# Substitutions in a minibinder against adenosylcobinamide kinase

The surface this binder covers on Jeotgalibacillus adenosylcobinamide kinase is a largely nonpolar stretch of helices, bordered by loops with exposed backbone and some charged side chains. The 68-residue binder meets it mainly with its first and third helices.

Target sequence: MGTVTVVIGGVRSGKTGWAEREALNRQKAIGGNLVYLASGVSFDREMKERIERHQRDRADGRWLTIEQPVNLPEALDQIPERGIVVWDCVTTWLTNELMRGSERAQIFHELSYFIKSVRMQADLYIVSNEVLSEPVFIEGFTSVYQRLIGEIHQMLVKESNRAFEMEAGLALIRKGEMLR

Starting binder: DSLFDKVLNMAKNLFKMSDEEAEEMREKFKDEKVDYKDFEDDEEAFFAYVFKMGQKFHDFLEEKRRRR

Co-folded model of the target and the binder:
């Protein structure tokens, strides 16, 4: 069974860079193939530029890049045995699934199935955004989304071996010492 | 198709809008401008647009359904 690590942080917290460094260190320790699984929106120029930059800037690992904005199970066949996967990011994936009309039950089922399936063959680093860190007191679009992503984060932590919160470039461990 | 259309479909899903409600929404906000270009290159801009437009759709839907 592969190790599942979750890292949650705000915009520009360093969460993706941290996950990539951890995956590289893992590869150095146990071998395996690095995979960058990108779940940005398909028209998102920022995500496309990040993918290209990561491919050019990766020093030694030679990351396989998979673009999977929706329908995570389709990526399973592309993940090599003994892979080390960085999935970036849950929040954009959720938004993509909602934008195409996916129902809540389908979203949770696919996420659970994906995590369980990946860990049968690979280590998984899950990157997620701490969207709207400010409290929202009025019911509306934002509060519905916050509640949904919060439930997803709870599920991710439950399914993980390790969980981290990124704060200003520092990874604060939230789970991994309490697995029993 | 467009980010506007994608966010409208997201709101349709989240609030169980009918096709008629979604089309009324599209007509109401077809000229609405949110300056997406200021944030085009990062995740913050994407979510700022999504939540701003999504809230506009929600508020209009709430007002419309209250009047029925």

Every structure here, and every gain or loss, is a computational estimate rather than a measurement. Each variant is built on and compared with the baseline, the best design so far.

## K6L/N9Q/F51E

Should K6L/N9Q/F51E be avoided?

Prediction: Yes, binding drops sharply, and no reliable complex emerges. In the baseline's first helix, Lys6 touches target Phe43 and Met99, and Asn9 hydrogen-bonds to the Met99 backbone. In its third, Phe51 nestles among target Val131, Leu132, Phe141, Thr142 and Tyr145. Burying glutamate there is probably costly, though the other substitutions may contribute.

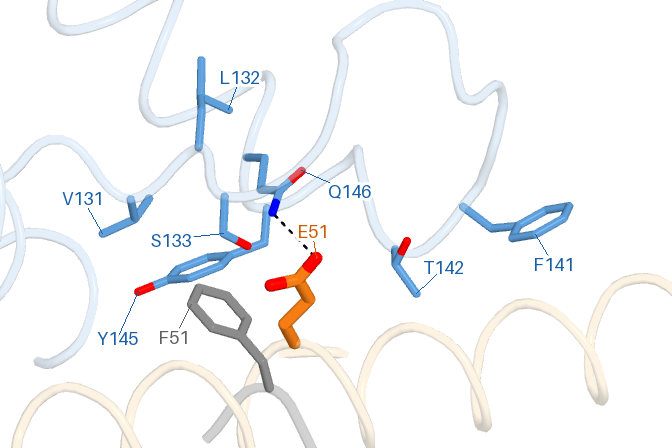
F51E near target Val131, Leu132, Phe141 and Tyr145, with the old side chain gray, the new one orange and target residues blue. Each close-up shows one of several predicted models, with close polar atoms joined by dashes; a bond that most other predictions lack is treated as absent in the text.

## E43N/G54W

Is binding gained or reduced with E43N/G54W?

Prediction: Greatly reduced, with no dependable binding position. Both sites lie in the third helix, where Glu43 hydrogen-bonds to target Asn129 and Gly54 grazes target Phe141. Asparagine may be too short to keep the bond, or tryptophan too large to fit.

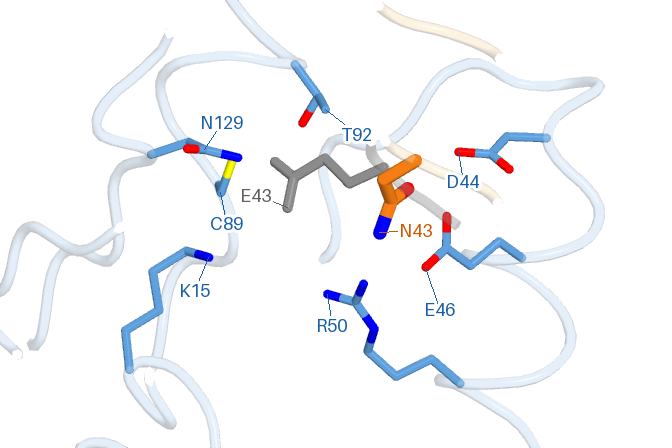
E43N, overlaid on the baseline pose, near target Cys89, Thr92 and Asn129.

## N13V

What's the binding outcome of N13V?

Prediction: An improvement. Asn13, in the first helix, touches target Gly101 and hydrogen-bonds to the Ser102 backbone. Valine gives up that bond but rests against Leu98, Gly101 and Ser102, suggesting that a compact nonpolar group suits this edge.

Elsewhere, binder Asn9, Phe15 and Tyr36 gain contacts with target Met99, Gly140 and Phe43, respectively, while binder Lys16 loses its salt bridge to Glu103. N13V joins the baseline.

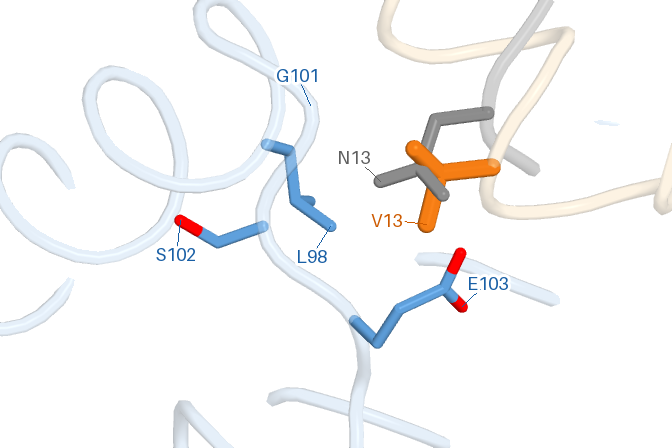
N13V beside target Leu98, Gly101, Ser102 and Glu103.

## K6Y/V7L/F51Y

Should K6Y/V7L/F51Y be avoided?

Prediction: Yes, binding falls steeply and the binder's placement becomes uncertain. Baseline Lys6 leans on target Met99, which Val7 only brushes, so larger groups may crowd it. Tyrosine at binder position 51 also brings a hydroxyl toward the mostly nonpolar pocket around target Leu132 and Phe141. Either could explain the loss.

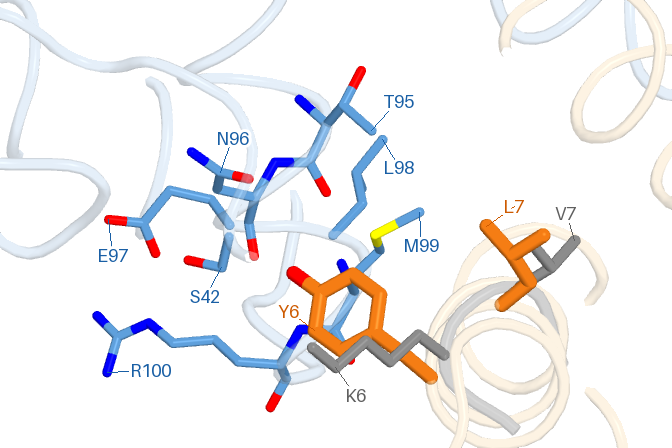
K6Y and V7L, overlaid on the baseline pose, near target Thr95, Leu98 and Met99.

## G54L

Is binding gained or reduced with G54L?

Prediction: Reduced. Leucine turns glycine's glancing contact with target Phe141 into a fuller one, and binder His58 also reaches that ring. However, binder Met10 and Val50 lose Phe141, and Phe15 loses target Gly140. The added bulk seems to displace existing packing.

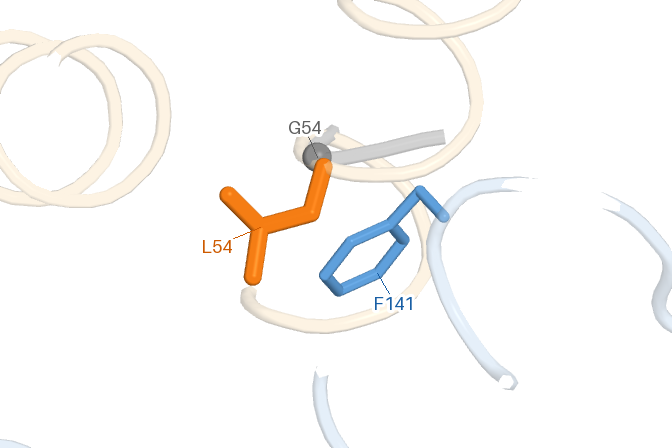
G54L next to target Phe141.

## A11K/L14K/Q55E

What's the binding outcome of A11K/L14K/Q55E?

Prediction: A large reduction, leaving no trustworthy pose. In the baseline, first-helix Ala11 and Leu14 both touch target Phe141, and Leu14 also meets Leu98 and Val144. Binder Gln55 hydrogen-bonds to the Phe141 backbone. Lysine charges against this greasy patch are a plausible cause, although no substitution is isolated.

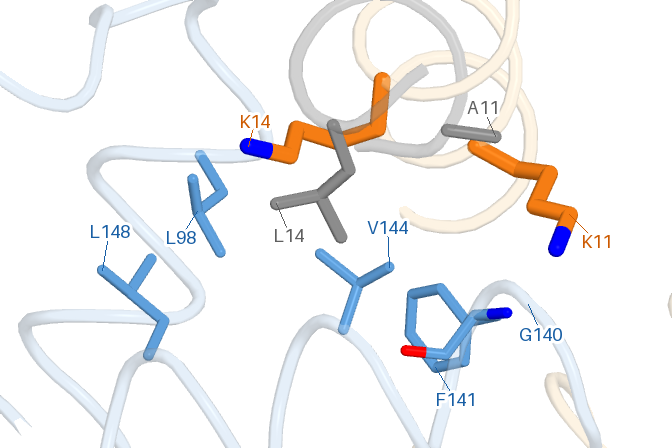
A11K and L14K near target Leu98, Phe141 and Val144.

## M10V/F15L

Should M10V/F15L be avoided?

Prediction: Yes, binding drops. Binder Met10 spans target Thr95, Leu98, Met99, Phe141 and Tyr145, whereas valine misses Thr95 and Tyr145. Leucine in place of Phe15 keeps target Phe141 but loses Gly140 and Val144.

Binder Leu14 gains Tyr145, Phe47 gains Val131, and Glu40 no longer sits near the like-charged target Glu46. These changes apparently cannot offset the shorter reach of the smaller side chains.

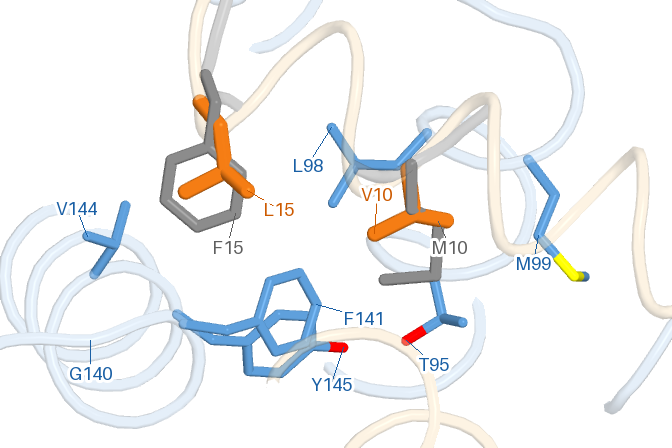
M10V and F15L with target Thr95, Met99, Phe141, Val144 and Tyr145.

## E44W/G54V/Q55Y

Is binding gained or reduced with E44W/G54V/Q55Y?

Prediction: Heavily reduced, with no convincing complex. Tryptophan cannot reproduce the salt bridge from binder Glu44 to target Arg12. Valine adds bulk beside target Phe141, and tyrosine replaces the glutamine that bonds to its backbone. Any of these third-helix changes could be responsible.

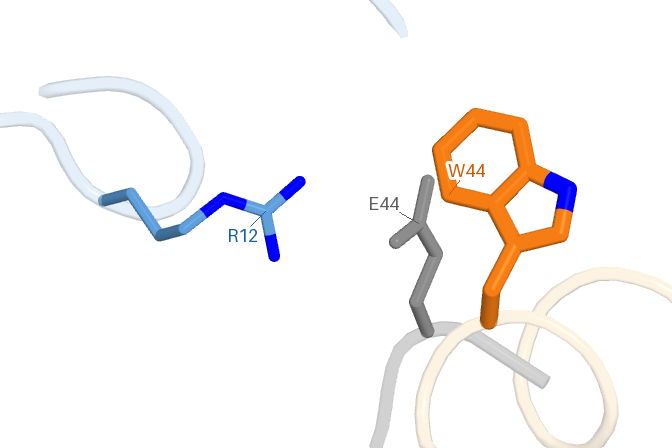
E44W, overlaid on the baseline pose, beside target Arg12.

## L14S

What's the binding outcome of L14S?

Prediction: A large reduction, and the binder no longer docks reliably. Leu14 fills the space among target Leu98, Phe141 and Val144. Small, polar serine probably leaves it unfilled. As a lone substitution, this is direct evidence that the model depends on Leu14.

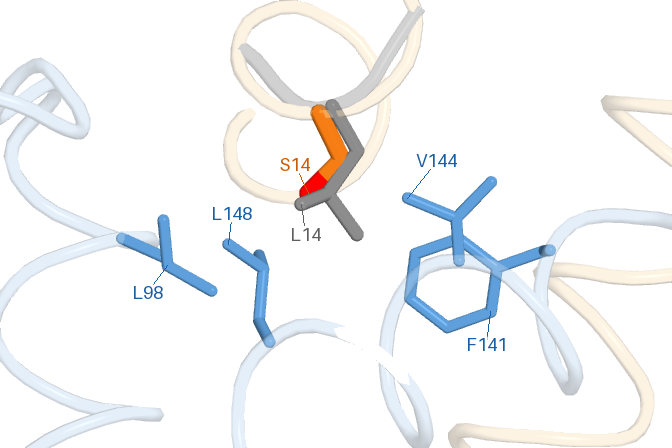
L14S among target Leu98, Phe141, Val144 and Leu148.

## D41G/Q55E/H58Y

Should D41G/Q55E/H58Y be avoided?

Prediction: No, it boosts binding. Glu55 keeps glutamine's hydrogen bond to the target Phe141 backbone, adds bonds to the Thr142 backbone and side chain, and lies against Gly140 and Phe141. A carboxylate is well suited to accepting bonds from backbone NH and hydroxyl groups. Tyr58 extends histidine's contact with target Gly140 to Glu139.

Binder loop residue Asp41 only skims target Arg50, and glycine makes no lasting contact. Binder Phe47 gains target Val131. The credit cannot be divided, and all three substitutions enter the baseline. Since Q55E also appeared in A11K/L14K/Q55E, that loss more likely came from the lysines.

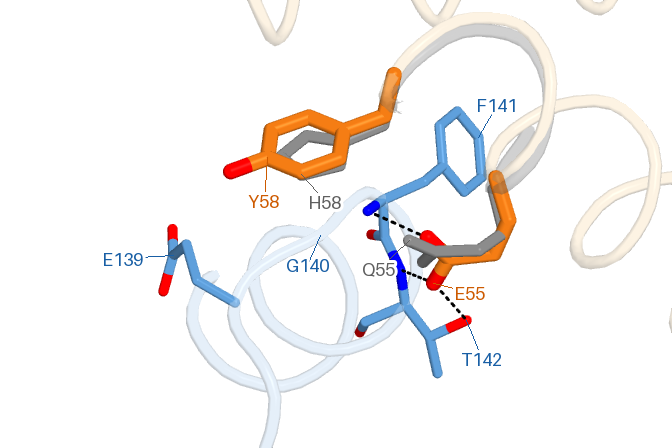
Q55E and H58Y along target Glu139, Gly140, Phe141 and Thr142.

## D35A/E43Y

Is binding gained or reduced with D35A/E43Y?

Prediction: Gained. Baseline Glu43 now only grazes target Thr92 and Asn129. Tyrosine lies against both, reaches target Val11 and hydrogen-bonds to Asn129, pairing a broad ring with a polar tip. Binder loop position 35 has no steady target contact either way, so tyrosine is the likelier contributor, though it is not tested alone.

Binder Leu3, Glu40 and Phe51 pick up target Met99, Phe43 and Thr142, respectively, while Phe47 loses Thr92. Both substitutions are carried forward.

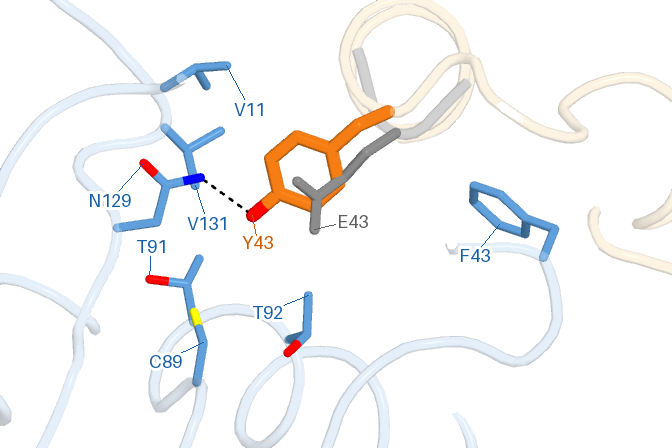
E43Y near target Val11, Thr92 and Asn129.

## Y43D/G54I

What's the binding outcome of Y43D/G54I?

Prediction: A large reduction. Aspartate forfeits tyrosine's packing and hydrogen bond, and sits near target Asp44, where like charges should repel. Isoleucine makes no steady target contact, even with Phe141, which glycine skims. Binder Asn9, Met10 and Ala11 also lose target Met99, Thr95 and Phe141, respectively, suggesting a wider disturbance that either substitution could cause.

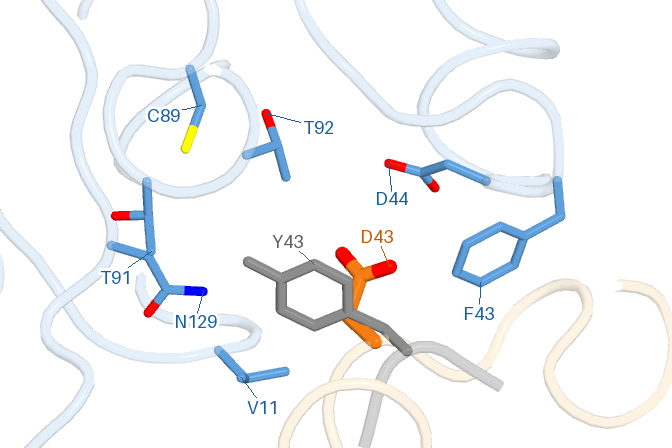
Y43D near target Val11, Asp44, Thr92 and Asn129.

## F46Y

Should F46Y be avoided?

Prediction: Yes, binding drops. At this third-helix site, both rings touch target Val41, Phe43, Thr95 and Met99, so local contacts do not explain the result. The hydroxyl may nudge the binder, since Leu3, Ala11 and Val13 lose target Met99, Phe141 and Ser102, respectively.

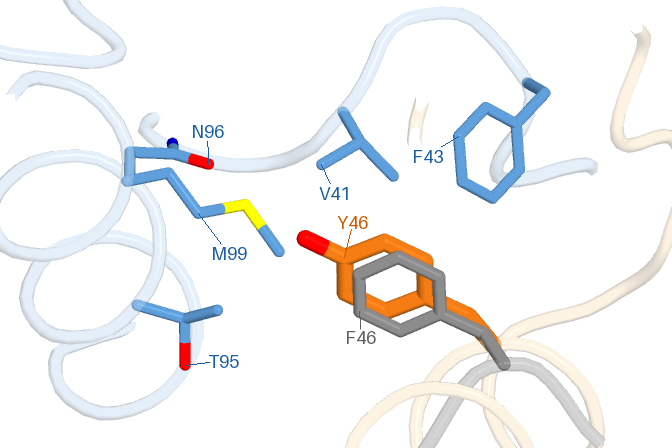
F46Y among target Val41, Phe43, Thr95 and Met99.

## F15Y/E40Q

Is binding gained or reduced with F15Y/E40Q?

Prediction: Reduced. Tyr15 retains phenylalanine's contacts with target Phe141 and Val144 and adds hydrogen bonds to the Gly140 and Phe141 backbone. But in the binder's loop, Gln40 keeps only a faint version of glutamate's contact with target Phe43, and binder Ala11 loses Phe141. The new bonds apparently fail to repay the lost packing, though neither substitution can be singled out.

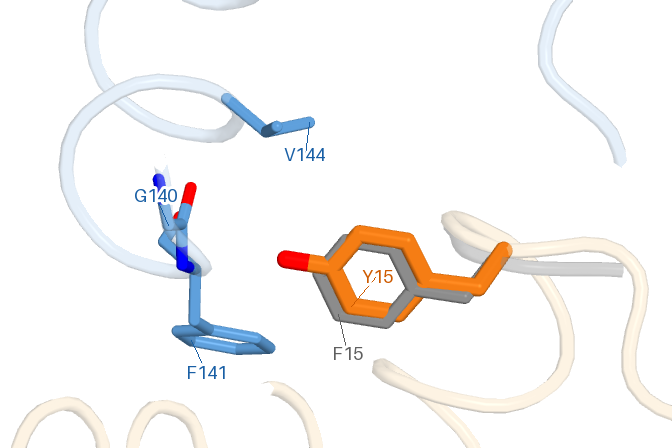
F15Y beside target Gly140, Phe141 and Val144.

## L3G/F46W/F47I

What's the binding outcome of L3G/F46W/F47I?

Prediction: A steep reduction, without a credible docked structure. Glycine removes the Leu3 side chain from target Met99 and may loosen the first helix. Tryptophan may overfill the Phe46 site between target Val41 and Met99, while isoleucine may not span Thr95 and Val131 as binder Phe47 does. Their separate effects are unknown.

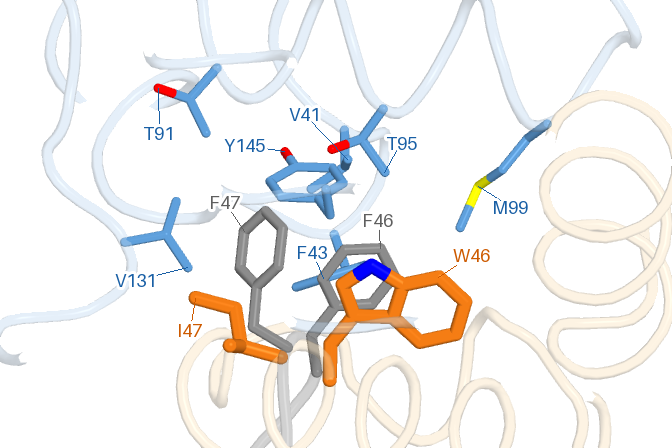
F46W and F47I, overlaid on the baseline pose, near target Val41, Phe43, Thr95, Met99 and Val131.

## M10F/V13F/F51V

Should M10F/V13F/F51V be avoided?

Prediction: Yes, binding plunges and the pose is unresolved. Rigid rings replace flexible Met10, which fits among target Leu98, Met99 and Phe141, and compact Val13, beside Gly101 and Ser102. Valine shrinks the Phe51 contact surface facing target Leu132 and Tyr145. All remain nonpolar, so the likely problem is shape.

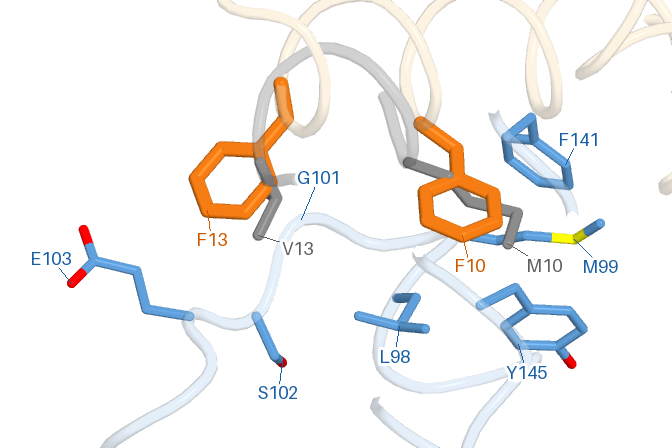
M10F and V13F near target Leu98, Met99, Gly101, Ser102 and Phe141.

## What the predictions favor

The best design carries N13V/D35A/D41G/E43Y/Q55E/H58Y. Its predicted binding is far better than the starting design's, and its modelled interface is confident. In this model, binder Gly41 also shares a backbone hydrogen bond with target Phe43.

Final binder: DSLFDKVLNMAKVLFKMSDEEAEEMREKFKDEKVAYKDFEGDYEAFFAYVFKMGEKFYDFLEEKRRRR

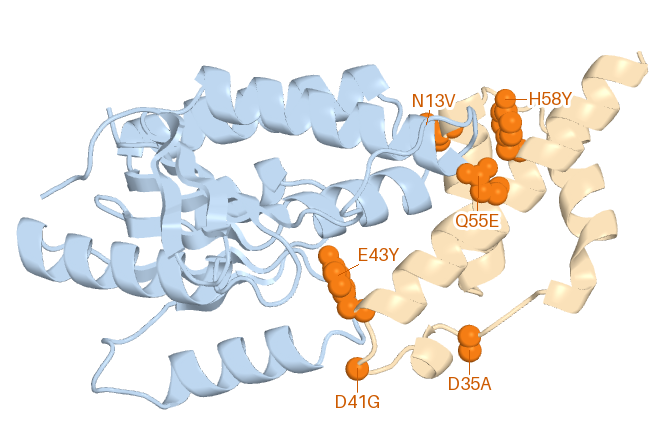
The final complex, with the target pale blue, the binder pale orange and side chains that differ from the start as orange spheres.

The predictions favor a closely fitted nonpolar center over target Leu98, Met99, Phe141, Val144 and Tyr145. Binder Met10, Ala11, Leu14, Phe15, Val50 and Phe51 supply it, with Phe46 and Phe47 extending toward target Val41 and Val131. Leu14 and Phe46 have direct support from single substitutions, while evidence for the others comes from contacts or combined changes.

At the edges, the favored binder has a compact valine at 13, a tyrosine at 43 bonding to target Asn129, a glutamate at 55 bonding to Phe141 and Thr142, and a tyrosine at 58 over Glu139 and Gly140. Position 54 is best left as glycine, since every variant with something larger there fares worse.

The predictions argue against placing charges or hydroxyls in the nonpolar center, shrinking its large side chains, crowding target Phe141, or putting a short acidic side chain near target Asp44. A new contact seems to help only when the surrounding fit survives.